The surface this binder covers is a patch of helix, strand and loop on ribosome-binding factor A from unclassified Candidatus Dependentiae, where hydrophobic side chains lie among charged and polar ones. The binder is a 70-residue minibinder with three helices.

Target sequence, possibly one domain of the protein: MKSVSEIKRARKESQLQRVVSQLLLEQTLDDPILKGIFVNRAELNPKKTVCTVLFYSELGKEHFEKILQHLILYKPSLRSAIAREVPGRYTPDIVFRYDDQLIKQLALENLIESLKD

Starting design: DENEEHSLSRNEFERLFQRLYYLVKEKGSEKLARELRRFLREVRASNHNDYLSRVNVERFVSFIKRVLSQ

Predicted structure:
């Protein structure tokens, strides 16, 4: 059985993941340097002070590392938007990392191919 | 296959949206690009869970059909 503290952290983590992913997409949508970069998931540390946003790159980890310094420029506007939209007294620090886990490909590639037709 | 309870997760939507958006930009359809950006803001404003509502899925499919019909 999970503790009340663990349940609350998991709910906050899920909320942050949703909000961060959507905000970042909207803020970076017209930035071609970030094309092919996607938020895969987000993790909140046990103290809820740091939210690690985990990315996937279609061109791999090396590509993500090349554009990371550019991506970091979005942190202030992202944190500001999170503070406005996510209930809570404090907004966690945001850290960007590559998701080193193998990422399962869904049937997404087939749907994308249908967009070309 | 057994994960059919929701038609489109947020992650799936965002990946497809980015692809659709860049395809529209390549075709030079500024009107569709503006409509897609507005739609994205509306989805964010109305989001309450990790899945798009059925109404928003239907709207997104309509955009896809419009792009494919060109």
């Amino acid at each position: 059985m999970k503790s009340v503290s663990e349940i609350k952290r998991a709910r906050k983590e899920s909320q942050l993941q949703r909000v961060v992913s959507q905000l970042l997409l909207e803020q970076t949508l017209d930035d071609p340097i970030l094309k092919g970069i996607f938020v895969n998931r987000a993790e909140l540390n046990p103290k809820k002070t740091v939210c690690t946003v985990l990315f996937y790159s279609e061109l791999g980890k090396e590509h993500f590392e090349k554009i990371l310094q550019h991506l970091i420029l979005y942190k202030p506007s992202l944190r500001s938007a999170i503070a406005r939209e996510v209930p809570g007294r404090y907004t966690p620090d945001i850290v960007f990392r590559y998701d080193d886990q193998l990422i399962k490909q869904l049937a997404l590639e087939n749907l994308i191919e249908s967009l070309k037709d | 296959d057994e994960n059919e309870e929701h038609s489109l997760s947020r992650n799936e939507f965002e990946r497809l949206f980015q692809r659709l958006y860049y395809l529209v930009k390549e075709k030079g359809s500024e009107k569709l690009a503006r409509e897609l950006r507005r739609f994205l803001r509306e989805v964010r404003a109305s989001n309450h869970n990790d899945y798009l509502s059925r109404v928003n899925v239907e709207r997104f499919v309509s955009f896809i059909k419009r792009v494919l019909s060109q």

Every structure and outcome here is computed, so each effect on binding is a plausible estimate and not a measurement. Each step makes substitutions in the binder and is compared with the running best.

## Step 1

Q: Binder Arg10, in helix 1, rests on target Arg18 and Gln22. Loop residue Asn47 grazes target Gln22, and Leu68, in helix 3, lies against target Leu115. What does p.Arg10Ser/p.Asn47Tyr/p.Leu68Tyr do?

A: It ranks lower, and the starting design stays. The variant has no reliable placement on the target, so its contacts are unknown and no single substitution can be blamed.

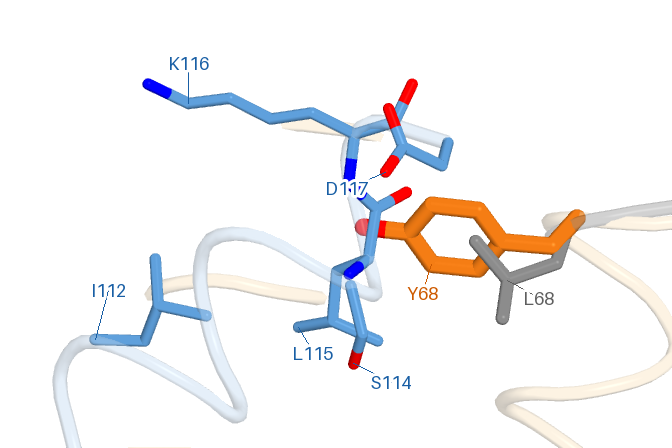
Close-up of p.Leu68Tyr near target Ile112 and Leu115, with the old side chain gray, the new one orange and target residues blue. In every panel, a dashed line is a polar contact in that particular model; the text goes by what most predictions agree on, which may be fewer bonds.

## Step 2

Q: Binder Leu40, in helix 2, packs against target Leu25 and Glu26. How does p.Leu40Ala fare?

A: It is a far poorer predicted binder, with no dependable pose, and is dropped. Alanine's methyl group probably cannot fill the space that leucine occupies against the target helix.

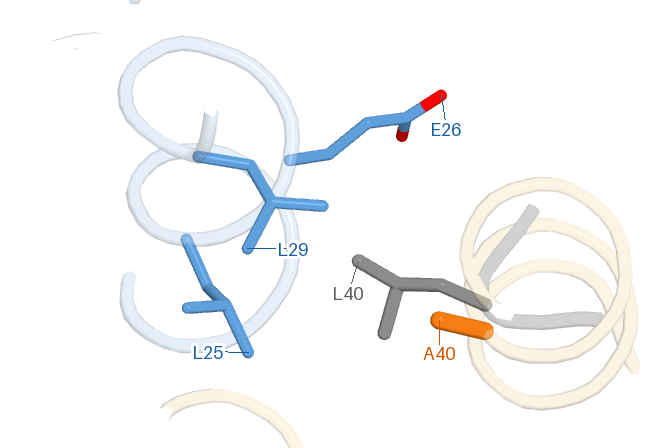
The p.Leu40Ala site with target Leu25, Glu26 and Leu29.

## Step 3

Q: Binder Asn11, in helix 1, hydrogen-bonds to the backbone of target Asn40, while loop residue His48 only brushes target Arg18. What comes of p.Asn11Met/p.His48Glu?

A: A predicted gain, and both substitutions enter the running best. Met11 packs on target Asn40, and Glu48 makes no lasting contact. Binder Arg10 leaves target Arg18, and binder Arg15 loses its hydrogen bond to target Asn40. Flexible, nonpolar methionine may suit the target's strand, but the pair cannot be separated.

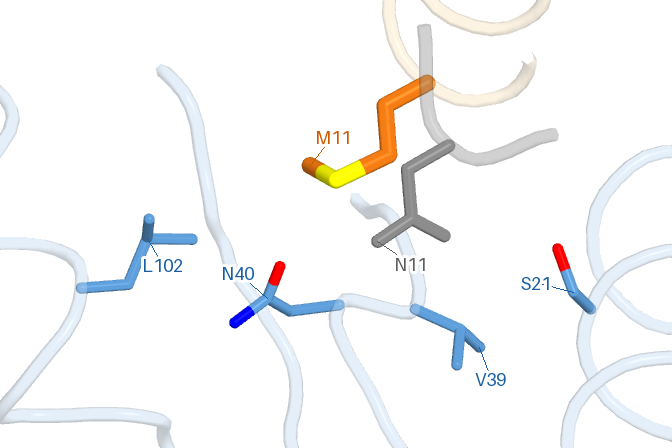
The p.Asn11Met site with target Ser21, Val39 and Asn40.

## Step 4

Q: In helix 1, binder Phe17 touches target Leu29. Binder Gln18 lies against target Leu29 and Phe38 and hydrogen-bonds to Thr28 and the Gly36 backbone. Where does p.Phe17Trp/p.Gln18Asn rank?

A: Far lower, and it is discarded. No trustworthy pose emerges. Tryptophan may be too bulky, or asparagine too short to reach glutamine's partners, or both.

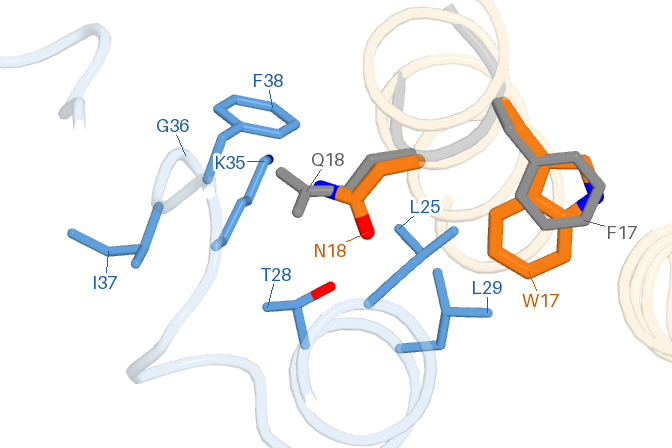
The p.Phe17Trp/p.Gln18Asn sites with target Thr28, Leu29, Gly36 and Phe38.

## Step 5

Q: Binder Glu14, in helix 1, hydrogen-bonds to target Ser21 and touches Leu25. Binder Glu4, in a loop, and Lys65, in helix 3, have no stable target contacts. What follows from p.Glu4Ala/p.Glu14Tyr/p.Lys65Arg?

A: The variant is a better predicted binder, and all three are carried forward. The pose shifts, with Tyr14 covering target Ser21, Gln22 and Leu25 and hydrogen-bonding to Gln22. Ala4 and Arg65 stay off the interface. A ring plausibly suits Leu25 better than a carboxylate does, though this step does not isolate it.

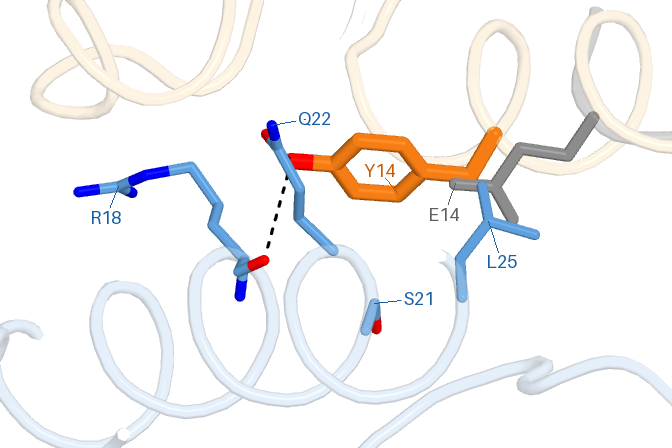
The p.Glu14Tyr site with target Ser21, Gln22 and Leu25.

## Step 6

Q: Binder Met11 now touches target Gln17, Ser21 and Val39. Binder Leu40 sits on target Gln22, Leu25 and Glu26, with a backbone hydrogen bond to Gln22. What is the effect of p.Met11Val/p.Leu40His?

A: A large predicted loss, with no credible pose, so neither is kept. A polar ring at position 40 may fit poorly where leucine packs, but the shorter, branched valine could also contribute.

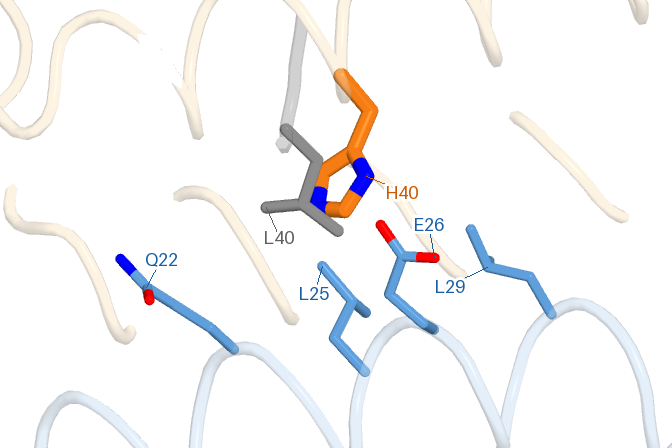
The p.Leu40His site with target Gln22, Leu25 and Glu26.

## Step 7

Q: Binder Arg37, in helix 2, forms a salt bridge with target Asp30, and binder Asn47 hydrogen-bonds through its backbone to target Arg18. How does p.Arg37His/p.Asn47Asp compare?

A: It ranks lower and is set aside. His37 touches target Leu29 but makes no salt bridge, as expected of a shorter, mostly neutral side chain. Asp47 has no persistent contact. Either lost interaction could matter.

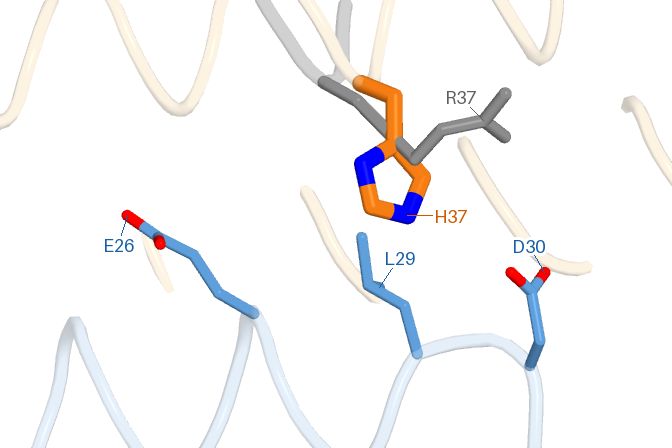
The p.Arg37His site with target Leu29 and Asp30.

## Step 8

Q: Binder Tyr14 spans target Ser21, Gln22 and Leu25, hydrogen-bonding to Gln22. What happens with p.Tyr14Asp?

A: The result is a poorer predicted binder, so tyrosine stays. Asp14 touches only target Leu25, and binder Met11 slips from target Gln17 and Ser21 to Asn40. A short, charged side chain probably covers this partly hydrophobic spot badly.

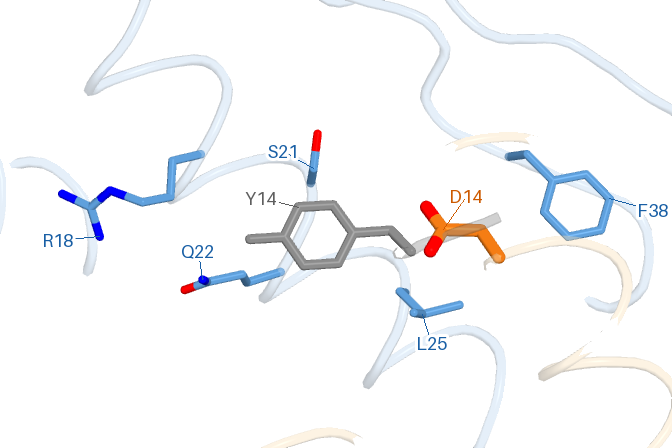
The p.Tyr14Asp site with target Ser21, Gln22 and Leu25.

## Step 9

Q: Binder Val43, in helix 2, makes only glancing contact with target Gln22. What does p.Val43Ala bring?

A: A predicted loss, and valine is retained. Ala43 has no regular target contact, the pose moves, and binder Tyr14 loses its hydrogen bond to target Gln22. Direct contacts explain little here; valine may help hold the binder's helices in position.

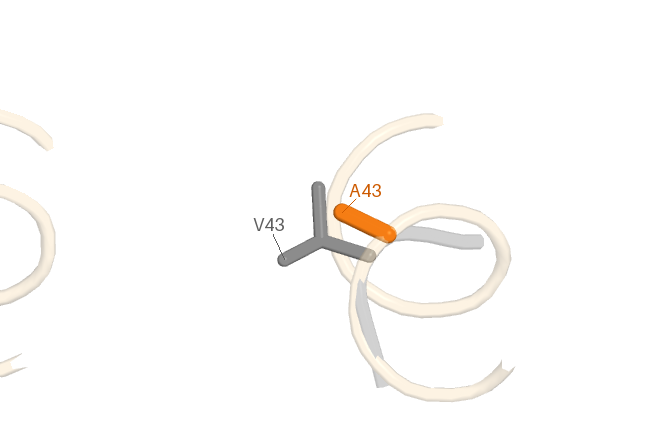
The p.Val43Ala site, with no target residue near enough to draw.

## Step 10

Q: Binder Arg10 lies against Arg18 of the target helix. How does p.Arg10Tyr rank?

A: Higher, and it becomes the running best. Tyr10 packs on the same arginine, while binder Met11 reaches target Arg41 and binder Arg15 hydrogen-bonds to the target Asn40 backbone. The ring probably preserves packing while removing repulsion between two positive charges.

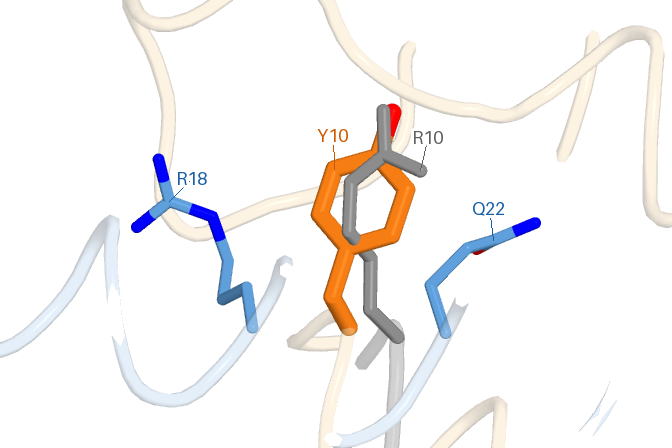
The p.Arg10Tyr site with target Arg18 and Gln22.

## Step 11

Q: Binder Tyr14 now contacts target Arg18, Ser21, Gln22 and Leu25, with hydrogen bonds to Gln22 and the Arg18 backbone. What comes of p.Tyr14Leu?

A: Leucine gives a better predicted binder and is carried forward. It packs on target Ser21, Gln22 and Leu25 without either hydrogen bond, and binder Tyr10 now hydrogen-bonds to Gln22. Nonpolar fit seems to count for more at position 14 than hydrogen bonding.

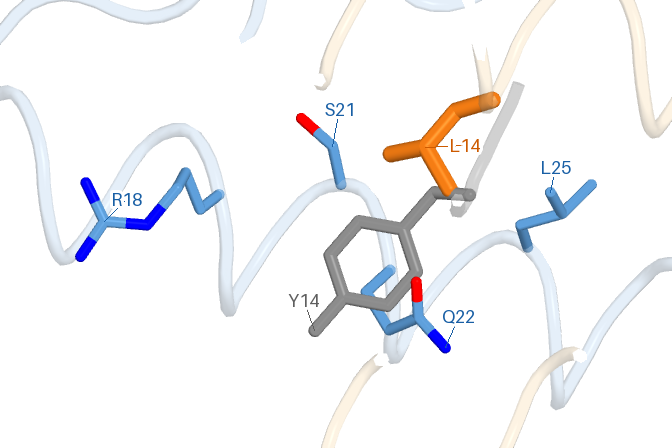
The p.Tyr14Leu site with target Arg18, Ser21, Gln22 and Leu25.

## Step 12

Q: Binder Arg44, in helix 2, lies along target Gln22 and Leu23 and forms salt bridges with Glu26 and Glu85. What does p.Arg44Gly do?

A: It ranks lower, and arginine remains. Gly44 scarcely reaches target Gln22, and binder Arg15 loses its hydrogen bonds to the target strand. The missing charge pairing is a likely cause, and glycine may also loosen the helix.

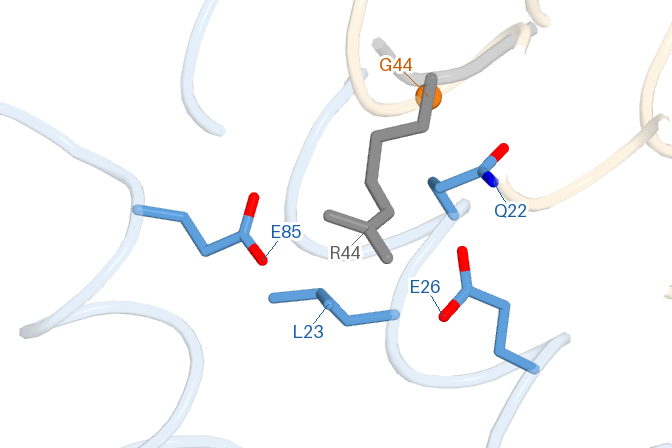
The p.Arg44Gly site with target Gln22, Leu23, Glu26 and Glu85.

## Step 13

Q: Binder Tyr21, in helix 1, rests on target loop residues Leu29 and Asp30 and hydrogen-bonds to Asp30. How does p.Tyr21Phe fare?

A: It ranks about level, so the running best keeps tyrosine. Phe21 still packs on target Leu29 but no longer touches Asp30. The hydroxyl appears to add little, perhaps because water can satisfy the aspartate equally well.

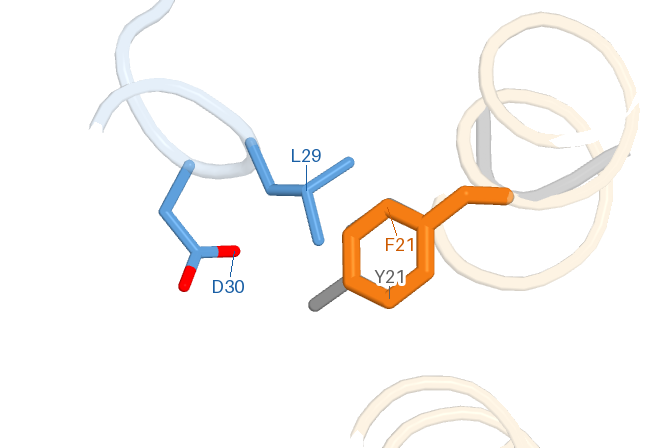
The p.Tyr21Phe site with target Leu29 and Asp30.

## Step 14

Q: Binder Leu14 covers target Ser21, Gln22 and Leu25, and the backbone of binder Glu48 hydrogen-bonds to target Arg18. What follows from p.Leu14Glu/p.Glu48His?

A: The predicted loss is large, and both are rejected. Glu14 hydrogen-bonds to target Ser21 and still touches Leu25 but leaves Gln22, while binder Tyr10 loses target Arg18. His48 keeps the backbone bond. Given step 8, the acid at position 14 is the likelier cause, although histidine may share the blame.

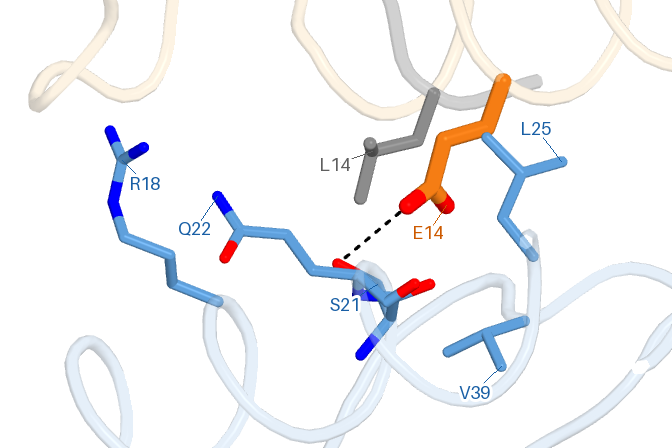
The p.Leu14Glu site with target Ser21, Gln22 and Leu25.

## Step 15

Q: Binder Leu40 packs on target Gln22, Leu25 and Glu26, and its backbone hydrogen-bonds to Gln22. Where does p.Leu40Gln rank?

A: It falls far lower, so leucine stays. Gln40 hydrogen-bonds to target Glu26 but gives up leucine's contacts, and binder Lys25 loses its salt bridge to target Asp30. Together with the alanine and histidine variants, this suggests that the site needs both bulk and nonpolar character.

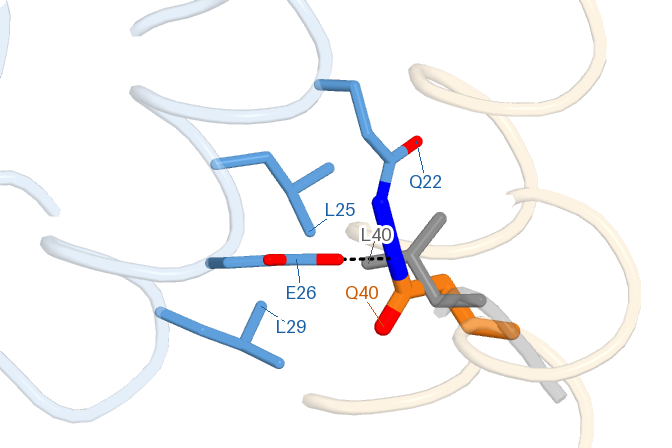
The p.Leu40Gln site with target Gln22, Leu25 and Glu26.

## Step 16

Q: Binder Ser46, in helix 2, has no consistent target contact, and binder Glu48 meets target Arg18 through a backbone hydrogen bond. What is the effect of p.Ser46Thr/p.Glu48Lys?

A: The pair yields a predicted gain and is kept. Thr46 stays off the target, Lys48 preserves the backbone bond, and binder Arg44 adds packing against target Glu85. These contacts do not clearly explain the gain, and neither substitution can be credited alone.

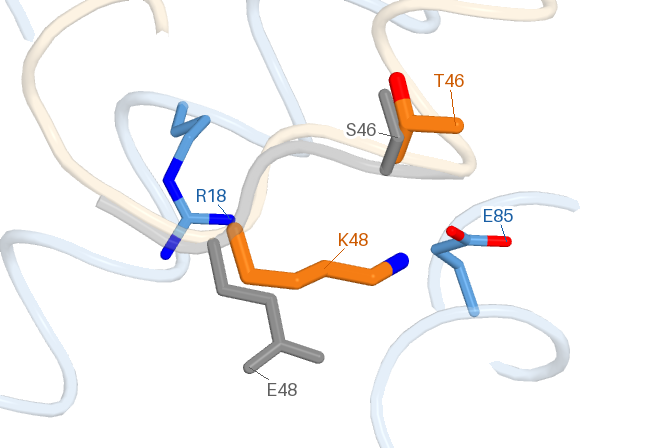
The p.Ser46Thr/p.Glu48Lys sites with target Arg18 and Glu85.

## The final design

The overall best is the design from step 16, a far better predicted binder than the start, with a confidently modelled interface. It carries p.Glu4Ala/p.Arg10Tyr/p.Asn11Met/p.Glu14Leu/p.Ser46Thr/p.His48Lys/p.Lys65Arg.

Final sequence: DENAEHSLSYMEFLRLFQRLYYLVKEKGSEKLARELRRFLREVRATNKNDYLSRVNVERFVSFIRRVLSQ

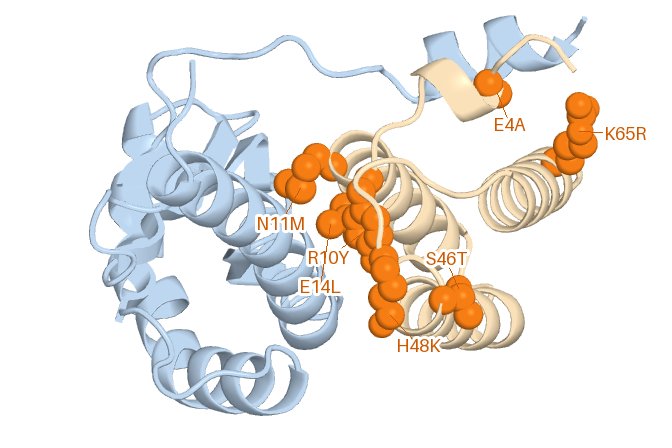
The whole final complex, with the target pale blue, the binder pale orange and side chains that differ from the start as orange spheres.

## What this target wants

The predictions favor nonpolar packing on the target helix around Gln22 and Leu25, supplied by leucines at binder positions 14 and 40. Beside target Arg18, they prefer tyrosine to arginine at binder position 10. They also favor arginine at binder position 44, facing target Glu26 and Glu85. At binder position 21, either tyrosine or phenylalanine serves against target Leu29.

Other contacts are less well tested. Binder Met11, Phe17, Gln18 and Arg37 were changed only in combination, and the modelled contacts of helix 3 with target Leu111, Ile112 and Leu115 were never probed alone.

The predictions argue against acids at binder position 14, small or polar residues at 40, glycine at 44 and trimming Val43 to alanine. At positions 14 and 40, they favor keeping hydrophobic contact over trading it for a hydrogen bond.